The target is a DUF6916 domain-containing protein from Rhodospirillales.

Target sequence: MIVHGVDLSKLPLLTVEQFEHAVGRTFLLETVPEPVAVRLDSVRRFPKLSVSLREPFTAFFSSASDVQLLEGLYKATLDGDTTLELYLIPIVAPPGRRCYQAVYN

Starting nanobody, numbered sequentially along the chain rather than by an antibody scheme: QVQLQESGGGLVQPGGSLRLSCAASGTTIRINSLGWYRQAPGKERELVASILRSGTTYYAESVEGRFTISRDNVKNTLYLQMNSLKPEDTAMYYCRDYVSNSWGQGTQVTVSS

In silico complex, binder last:
């Protein structure tokens, strides 16, 4: 499955179940000048269409950082251990928070 | 629990060199992305250099070409080699582990004649 030029089928440990188990955990994004931490707040599932390779879902993240991340592909580390890539899209957030989504179709 | 301990600070003349060390300790520590910060009297703390898990480094413009950040994953230690020191480099220097969001207590660097 390709999303924004990223082949999601090459992310072998990233099922919706794995994301759901990671709710509440922190992902450290490899950004400069310093990394930005985002917390996985929730995962939302959507009905699978007959042509889909998998059940679609969206992962929602937030950050207490005052840095506003742009839409793009980020290398991330979960709890200092698992590495993965996240394509993050900024979304509307309450004041004092930064919120993002990663869409998996 | 991660704990960070800086060492290697001291008094040095302009043009001199110092090497700071940041030893990490704890039963579950992993060093992935780390940074050096400094705070001079009356100023805000500022990022000096960072090194990401990938090995990518960043340096503040004021220190680029003079300072080198490195780490030894076997010794679980972060380093800052500081060359061509200037009076403006006088500050308390802190290391930070981004994974645990832990800070050391700092080591003083003083550059004066």

All structures and binding effects described here are computed, and none was measured experimentally.

The first variant is I29V/I31L/S54G. In the binder, Ile29 and Ile31 of CDR1 have no stable target contact, while Ser54 of CDR2 hydrogen-bonds to target Glu30. The variant is a poorer predicted binder than the starting design, which remains the current lead. It cannot be placed reliably on the target. Glycine removes the serine hydroxyl, but either CDR1 edit could be responsible instead.

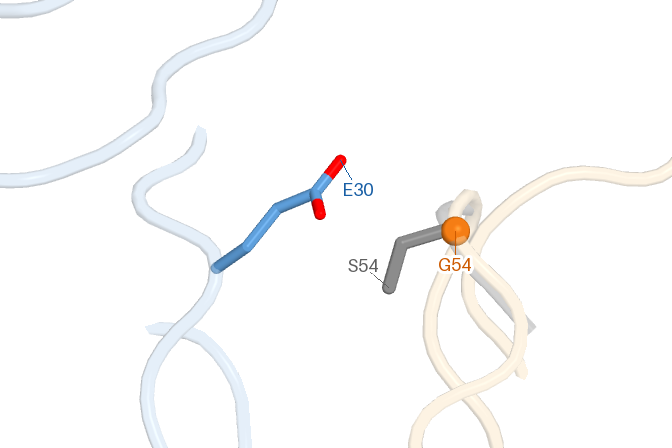
S54G beside target Glu30, with the old side chain gray, the new one orange and target residues blue. Each close-up shows one of several predicted models, with close polar atoms joined by dashes; the text follows the consensus of the predictions, so the two can differ.

S50Y/S54L/Y98F alters a CDR2 hydrogen bond to the backbone of target Pro33 (from Ser50), the bond to target Glu30 (from Ser54), and CDR3 packing against target Leu28, Glu34 and Pro35 (from Tyr98). These edits are predicted to weaken binding greatly. No dependable pose emerges. Replacing two small polar side chains with bulky ones may crowd the interface.

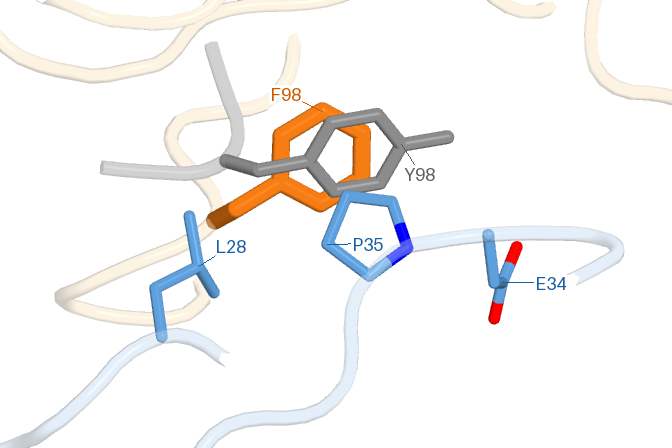
Y98F with target Leu28, Glu34 and Pro35.

T28I/S54R/Y58F changes the binder's Thr28, a CDR1 residue without lasting contacts, along with Ser54 and Tyr58, which rests against target Pro33 from CDR2. By the model, this variant is less likely to bind. Its placement is uncertain. Arginine might be expected to pair with target Glu30, but complementary charge helps only if the long side chain fits.

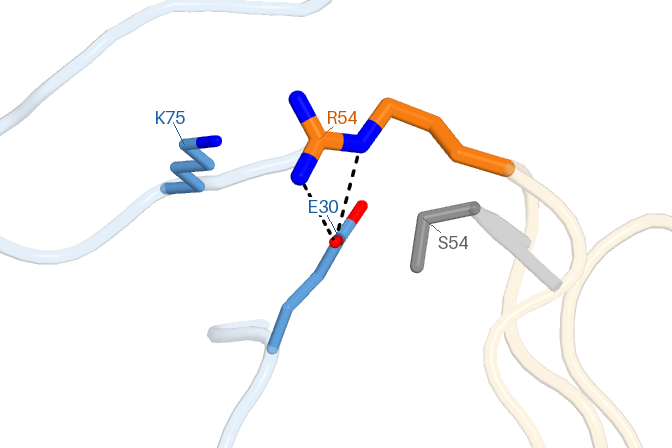
S54R with target Glu30 and Lys75.

S33L/S54R/Y58F repeats those two CDR2 edits and replaces Ser33 of CDR1, which grazes target Leu28 and Pro35. The combination is predicted to be strongly deleterious. Again the binding geometry is unresolved. The larger penalty suggests that Leu33 is less well tolerated in the binder than Ile28.

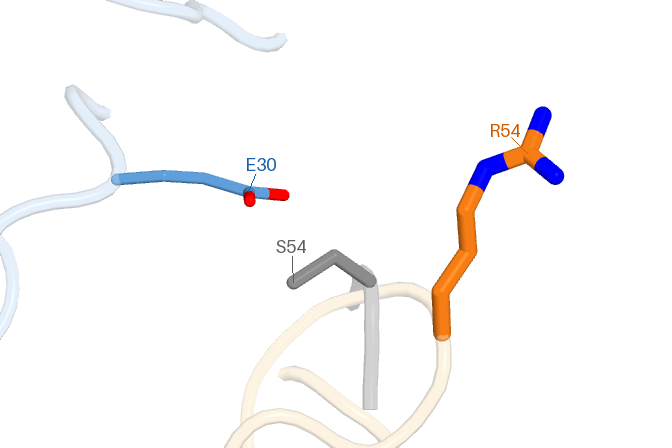
S54R near target Glu30, with the variant superimposed on the earlier design's pose.

In R53G/V99L/S100T, the outgoing CDR2 residue Arg53 hydrogen-bonds to the backbone of target Gly80 and Asp81 and lies against target Thr83. In CDR3, Val99 touches target Gly80, and Ser100 has no stable partner. The variant is a better predicted binder and becomes the current lead. Gly53 bonds through its backbone to target Glu30, Leu99 reaches target Thr26, and Thr100 stays unengaged, while the binder's Ser50 loses its hydrogen bond. Removing the arginine may let CDR2 settle against Glu30, and leucine offers longer reach, though neither effect is isolated.

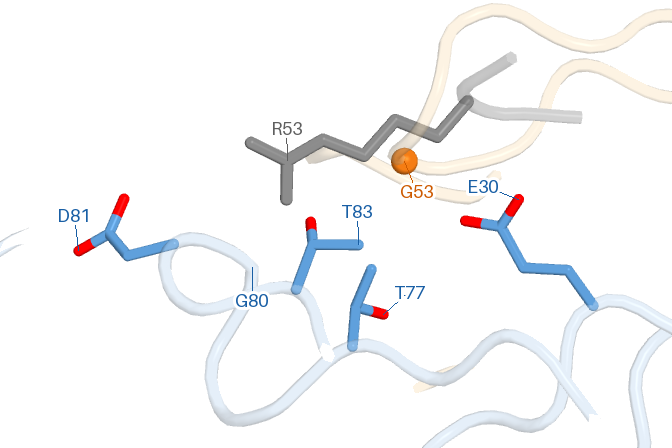
R53G with target Glu30, Thr77, Gly80, Asp81 and Thr83.

L52Y/Y58R/L99G replaces three packing residues: Leu52 of CDR2 against target Glu30 and Pro35, Tyr58 against target Pro33, and Leu99 against target Thr26. The edits are predicted to weaken binding. Tyr52 meets target Glu30 and Thr31, bonding to the latter's backbone, and Arg58 shifts to target Val32. Gly99 only brushes target Leu28, and framework Tyr37 stops packing against target Glu34. The new hydrogen bond apparently cannot repay the lost nonpolar contact, including that with both prolines.

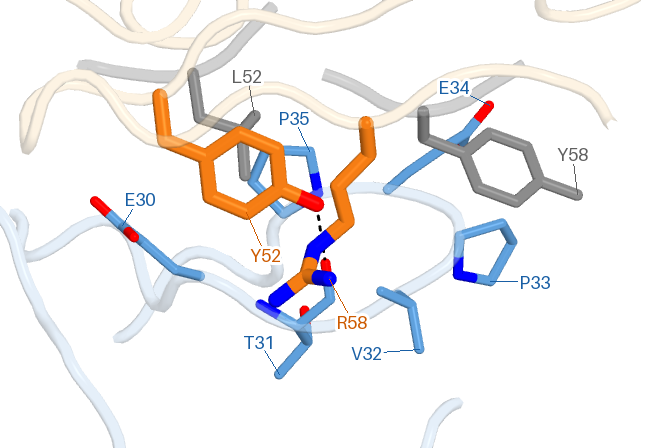
L52Y and Y58R along target residues Glu30 through Pro35.

I29V/N32T is confined to CDR1, where Ile29 has no stable contact and Asn32 touches target Gly80 and hydrogen-bonds to its backbone. This pair is predicted to be beneficial and is carried into the current lead. Thr32 keeps the hydrogen bond, and Val29 lightly touches target Asp79. Smaller side chains may ease the loop's approach, but the contacts do not clearly explain the gain.

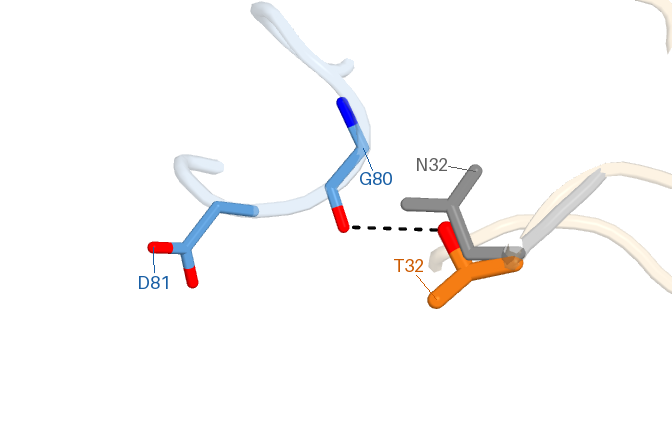
N32T beside target Gly80 and Asp81.

Y58V/L99I acts on Tyr58, over target Pro33, and Leu99, which now lies against target Thr26, Leu28 and Asp79. The result is a much poorer predicted binder. Val58 scarcely reaches target Val32 and Pro33, and Ile99 retains only target Leu28. The binder's Thr56 gains a hydrogen bond to target Glu30, but Gly53 loses its own, and framework Leu47 leaves target Pro33. These β-branched replacements are hydrophobic, yet probably lack the reach or shape to cover the same surface.

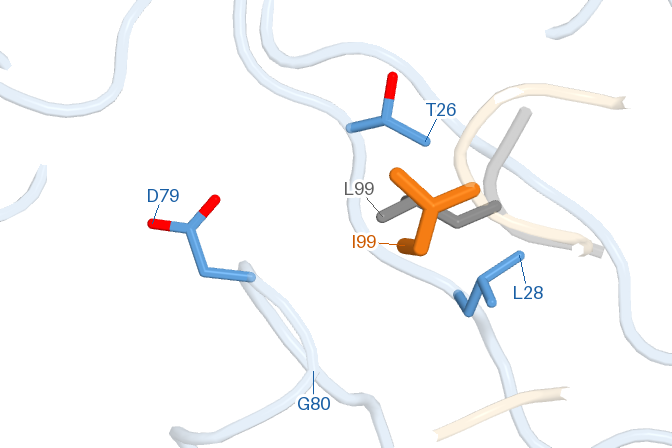
L99I with target Thr26, Leu28, Asp79 and Gly80.

G53E/L99N puts polar side chains in place of Gly53, whose backbone bonds to target Glu30, and Leu99, with its patch around target Leu28. The model rates this variant less likely to bind. Glu53 preserves the backbone bond, and the binder's Asn99 and Arg30 both gain hydrogen bonds to the backbone of target Gly80. Those bonds may be a poor trade for leucine's packing, and Glu53 also brings negative charge near an acidic target residue.

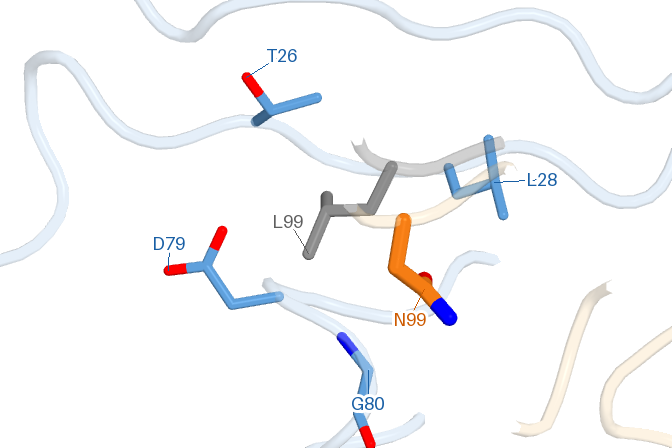
L99N with target Thr26, Leu28, Asp79 and Gly80.

L52M/S54Y/Y98P changes Leu52, against target Glu30 and Pro35; Ser54, now bonded to Glu30 through both backbone and side chain; and Tyr98, against target Leu28 and Pro35. A large weakening of binding is predicted. The complex has no well-defined arrangement. Tyrosine may be too large for position 54, while proline at 98 removes an aromatic surface and constrains the CDR3 backbone.

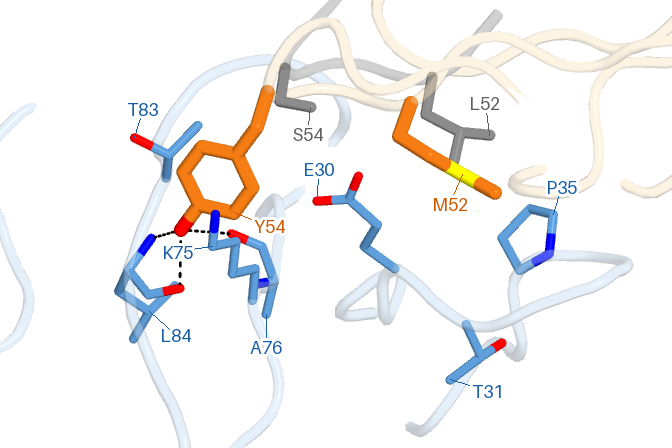
S54Y and L52M with target Glu30, Thr31, Pro35, Lys75 and nearby residues.

T28N/T32L/S54G replaces the binder's unengaged Thr28, the Thr32 that bonds to the backbone of target Gly80, and the Ser54 that holds target Glu30. It is predicted to strengthen binding and becomes the current lead. Neither Asn28 nor Leu32 makes a stable contact, but their neighbors do: Val29 meets target Gly80, Arg30 forms a backbone-to-backbone bond with it, and Ile31 lies against target Thr77. The backbone of Gly54 bonds to target Glu30 and Lys75. Both loops seem to reseat, perhaps helped by glycine's small size. Since I29V and S54G have now each appeared in improvements, I31L becomes the main suspect in the first variant, although the surrounding sequence differs.

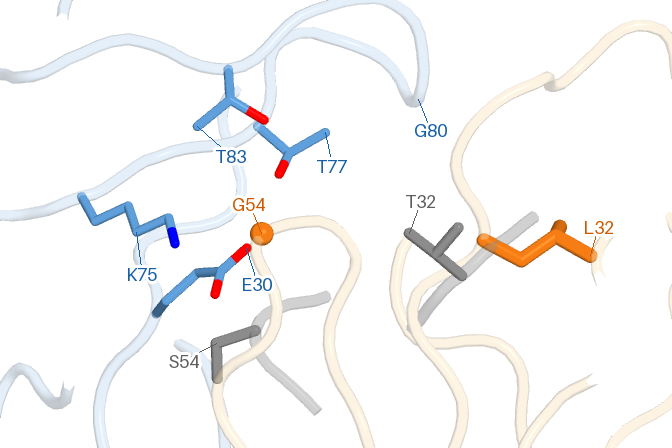
S54G and T32L with target Glu30, Lys75, Thr77, Gly80 and Thr83.

G54P/G55R/Y98A alters Gly54, bonded to target Glu30 and Lys75; Gly55, which skims Glu30; and Tyr98, over target Leu28 and Pro35. This variant is far less likely to bind, by the model. No reliable complex is obtained. Proline lacks a backbone NH to donate and may distort the CDR2 turn, while alanine leaves little of the tyrosine's packing surface.

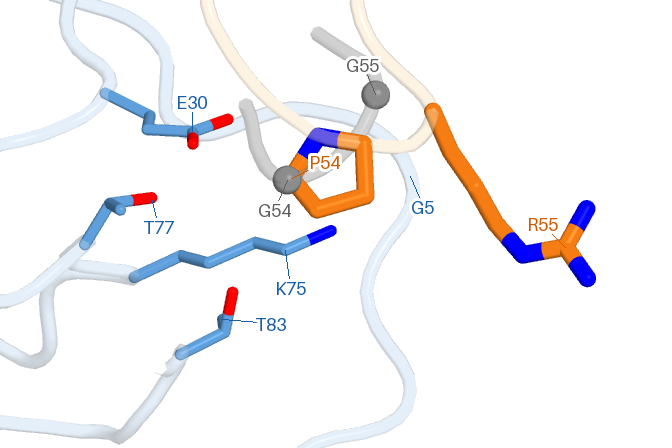
G54P and G55R near target Glu30, Lys75, Thr77 and Thr83, with the variant superimposed on the earlier design's pose.

S50G/L52M/G54A makes modest changes in CDR2, where Ser50 grazes target Pro33, Leu52 covers target Glu30 and Pro35, and Gly54 bonds to target Glu30 and Lys75. Together they are predicted to be highly deleterious. The pose is indeterminate. Even a methyl group may disturb the reseated turn, though L52M, shared with an earlier heavy loss, is also a candidate.

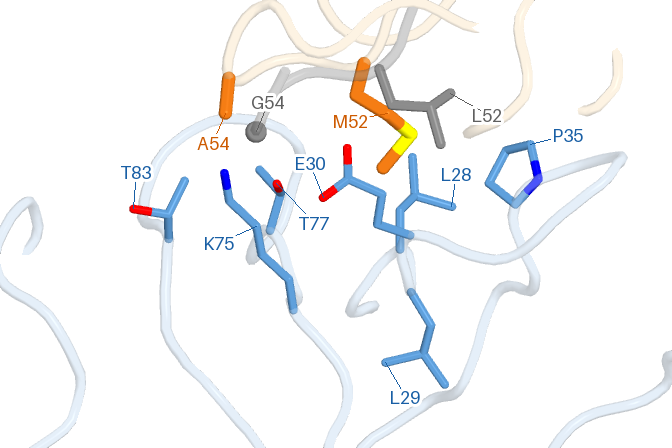
L52M and G54A with target Glu30, Pro35, Lys75 and nearby residues.

I31S/Y98W changes Ile31, which now contacts target Thr77, Gly80, Asp81 and Thr82 and shares a backbone bond with Gly80, and Tyr98, against target Leu28 and Pro35. The variant is a poorer predicted binder. Trp98 keeps the tyrosine's partners, but Ser31 touches and bonds to Gly80 alone. The binder's Val29 and Arg30 lose their hold on that glycine, and Arg96 of CDR3 loses a salt bridge with target Glu34. Isoleucine's bulk probably anchors CDR1, although tryptophan may contribute to the loss.

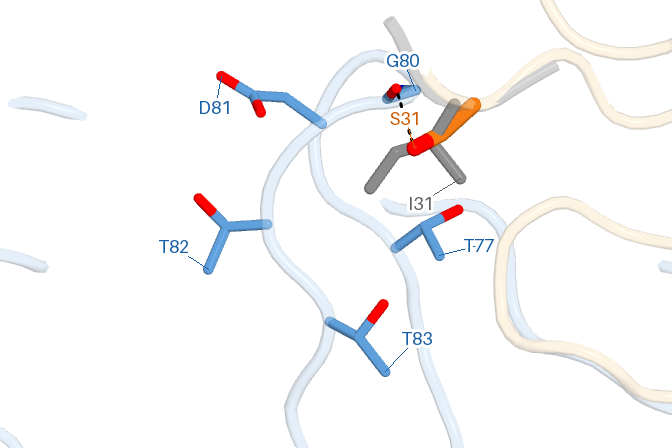
I31S with target Thr77, Gly80, Asp81, Thr82 and Thr83.

L52K/T56R/Y98N replaces Leu52 and Tyr98, which share target Pro35, and Thr56 of CDR2, which lies against target Glu30 and bonds to it through backbone and side chain. Binding is predicted to weaken sharply. The model finds no convincing placement. Positive charge near Glu30 seems unable to substitute for short, well-placed hydrogen bonds and nonpolar cover over the proline.

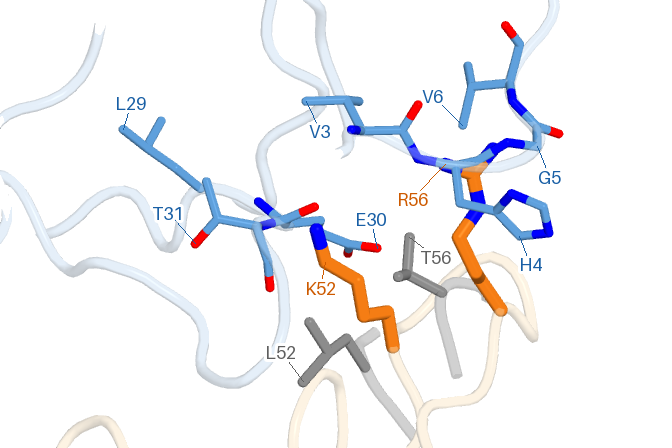
T56R and L52K near target Leu29, Glu30, Thr31 and Val3 through Val6, with the variant superimposed on the earlier design's pose.

G54D/Y58S/Y98K changes Gly54 at target Glu30 and Lys75, Tyr58 at target Val32 and Pro33, and Tyr98 at target Leu28 and Pro35. It is a far poorer predicted binder. Its orientation on the target is uncertain. Both aromatic contacts are given up, and aspartate could repel Glu30 despite the nearby lysine.

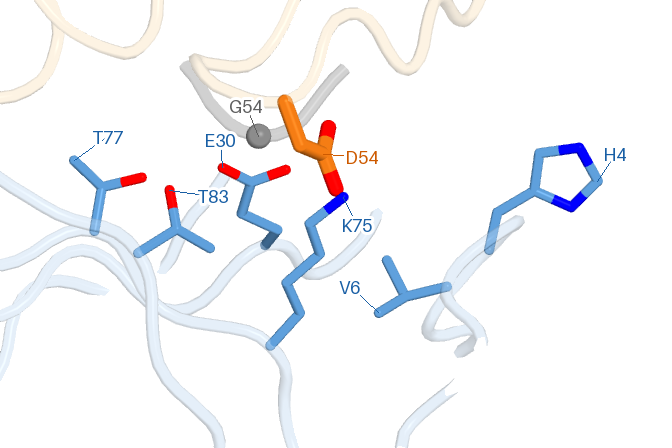
G54D near target Glu30, Lys75, Thr77 and Thr83, with the variant superimposed on the earlier design's pose.

G54N/G55R/Y58H adds side chains to the two CDR2 glycines beside target Glu30 and exchanges the Tyr58 ring that covers target Val32 and Pro33. The model makes this variant much less likely to bind. No trustworthy pose results. Asparagine often substitutes for glycine in turns, but space may be limiting here, and histidine offers a smaller, more polar packing surface.

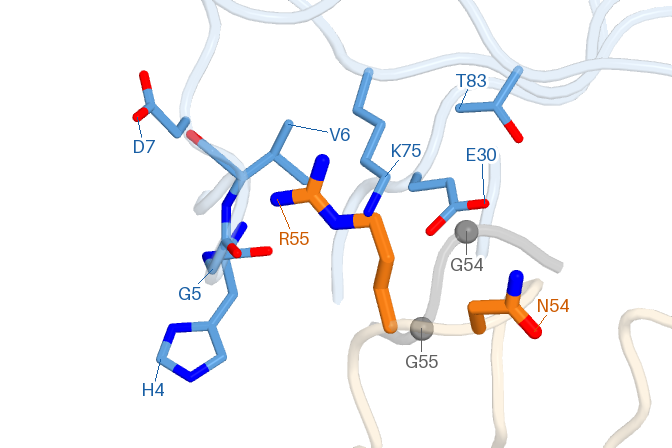
G54N and G55R near target Glu30, Lys75, Thr83 and His4 through Asp7, with the variant superimposed on the earlier design's pose.

S50T/L52F/T57I enlarges three CDR2 residues: Ser50 and Thr57, in light contact with target Pro33 and Val32 respectively, and Leu52, against target Glu30 and Pro35. The predicted effect is strongly deleterious. Phe52 keeps leucine's partners and adds target Thr31, Thr50 only skims the two target prolines, and Ile57 has no stable contact. However, Thr56 loses its backbone bond and packing with target Glu30, and Ile31 loses target Thr82. The added bulk may displace neighboring binder residues from better contacts.

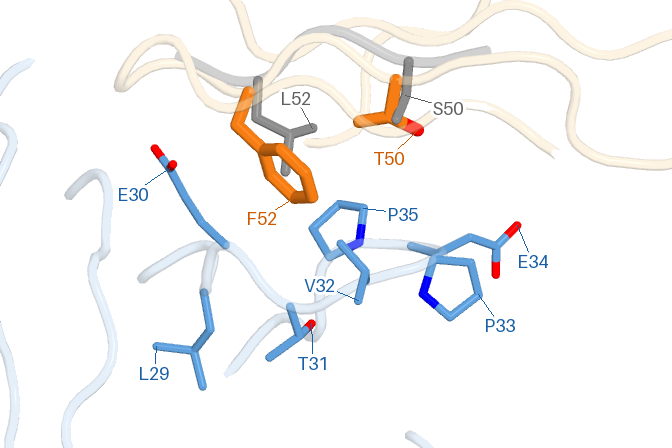
L52F and S50T along target residues Leu29 through Pro35.

L52D/G54K/L99A replaces Leu52 at target Glu30 and Pro35, Gly54 at target Glu30 and Lys75, and Leu99 at target Thr26, Leu28 and Asp79. These edits are predicted to weaken binding severely. The binder cannot be positioned with confidence. Asp52 and Lys54 could each face a like charge, target Glu30 and Lys75 respectively, while alanine shortens the reach of CDR3.

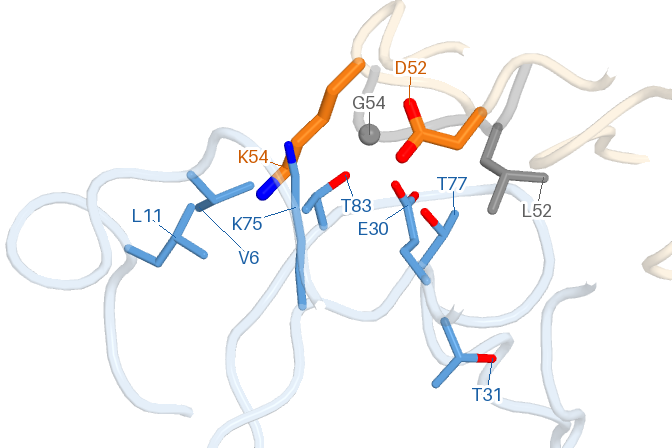
G54K and L52D near target Glu30, Thr31, Lys75 and neighboring residues, with the variant superimposed on the earlier design's pose.

The best design overall carries T28N/I29V/N32L/R53G/S54G/V99L/S100T. It is a far better predicted binder than the starting nanobody, and its interface is modelled with moderate confidence.

Final sequence: QVQLQESGGGLVQPGGSLRLSCAASGTNVRILSLGWYRQAPGKERELVASILGGGTTYYAESVEGRFTISRDNVKNTLYLQMNSLKPEDTAMYYCRDYLTNSWGQGTQVTVSS

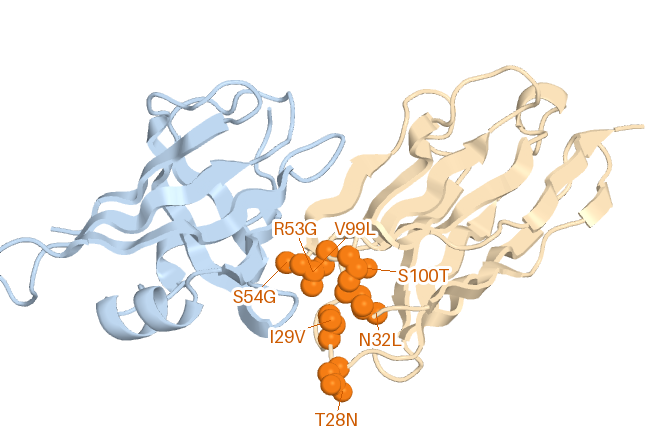
The whole final complex, with the target pale blue, the binder pale orange and side chains that differ from the start shown as orange spheres.

The predictions favor a compact CDR2 turn against target Glu30 and Lys75, with glycines at binder positions 53 to 55 and hydrogen bonds from the Gly54 backbone and from Thr56. Around it they favor nonpolar side chains of fitting shape: Leu52 over target Glu30 and Pro35, Tyr58 over target Val32 and Pro33, Leu47 at target Pro33, an aromatic Tyr98 over target Leu28 and Pro35, and Leu99 across target Thr26, Leu28 and Asp79. In CDR1, Ile31 fills the surface between target Thr77 and Thr82, while Val29 and the backbones of Arg30 and Ile31 hold target Gly80. Target Glu34 takes a hydrogen bond from the binder's Tyr37 and a salt bridge from Arg96.

The predictions disfavor bulk or charge in the CDR2 turn, aromatic or charged replacements for Leu52, and smaller or more polar side chains at binder positions 31, 58, 98 and 99. Because every variant combines edits, these preferences are inferences, but together they favor close fit and preserved packing over an extra hydrogen bond or charge.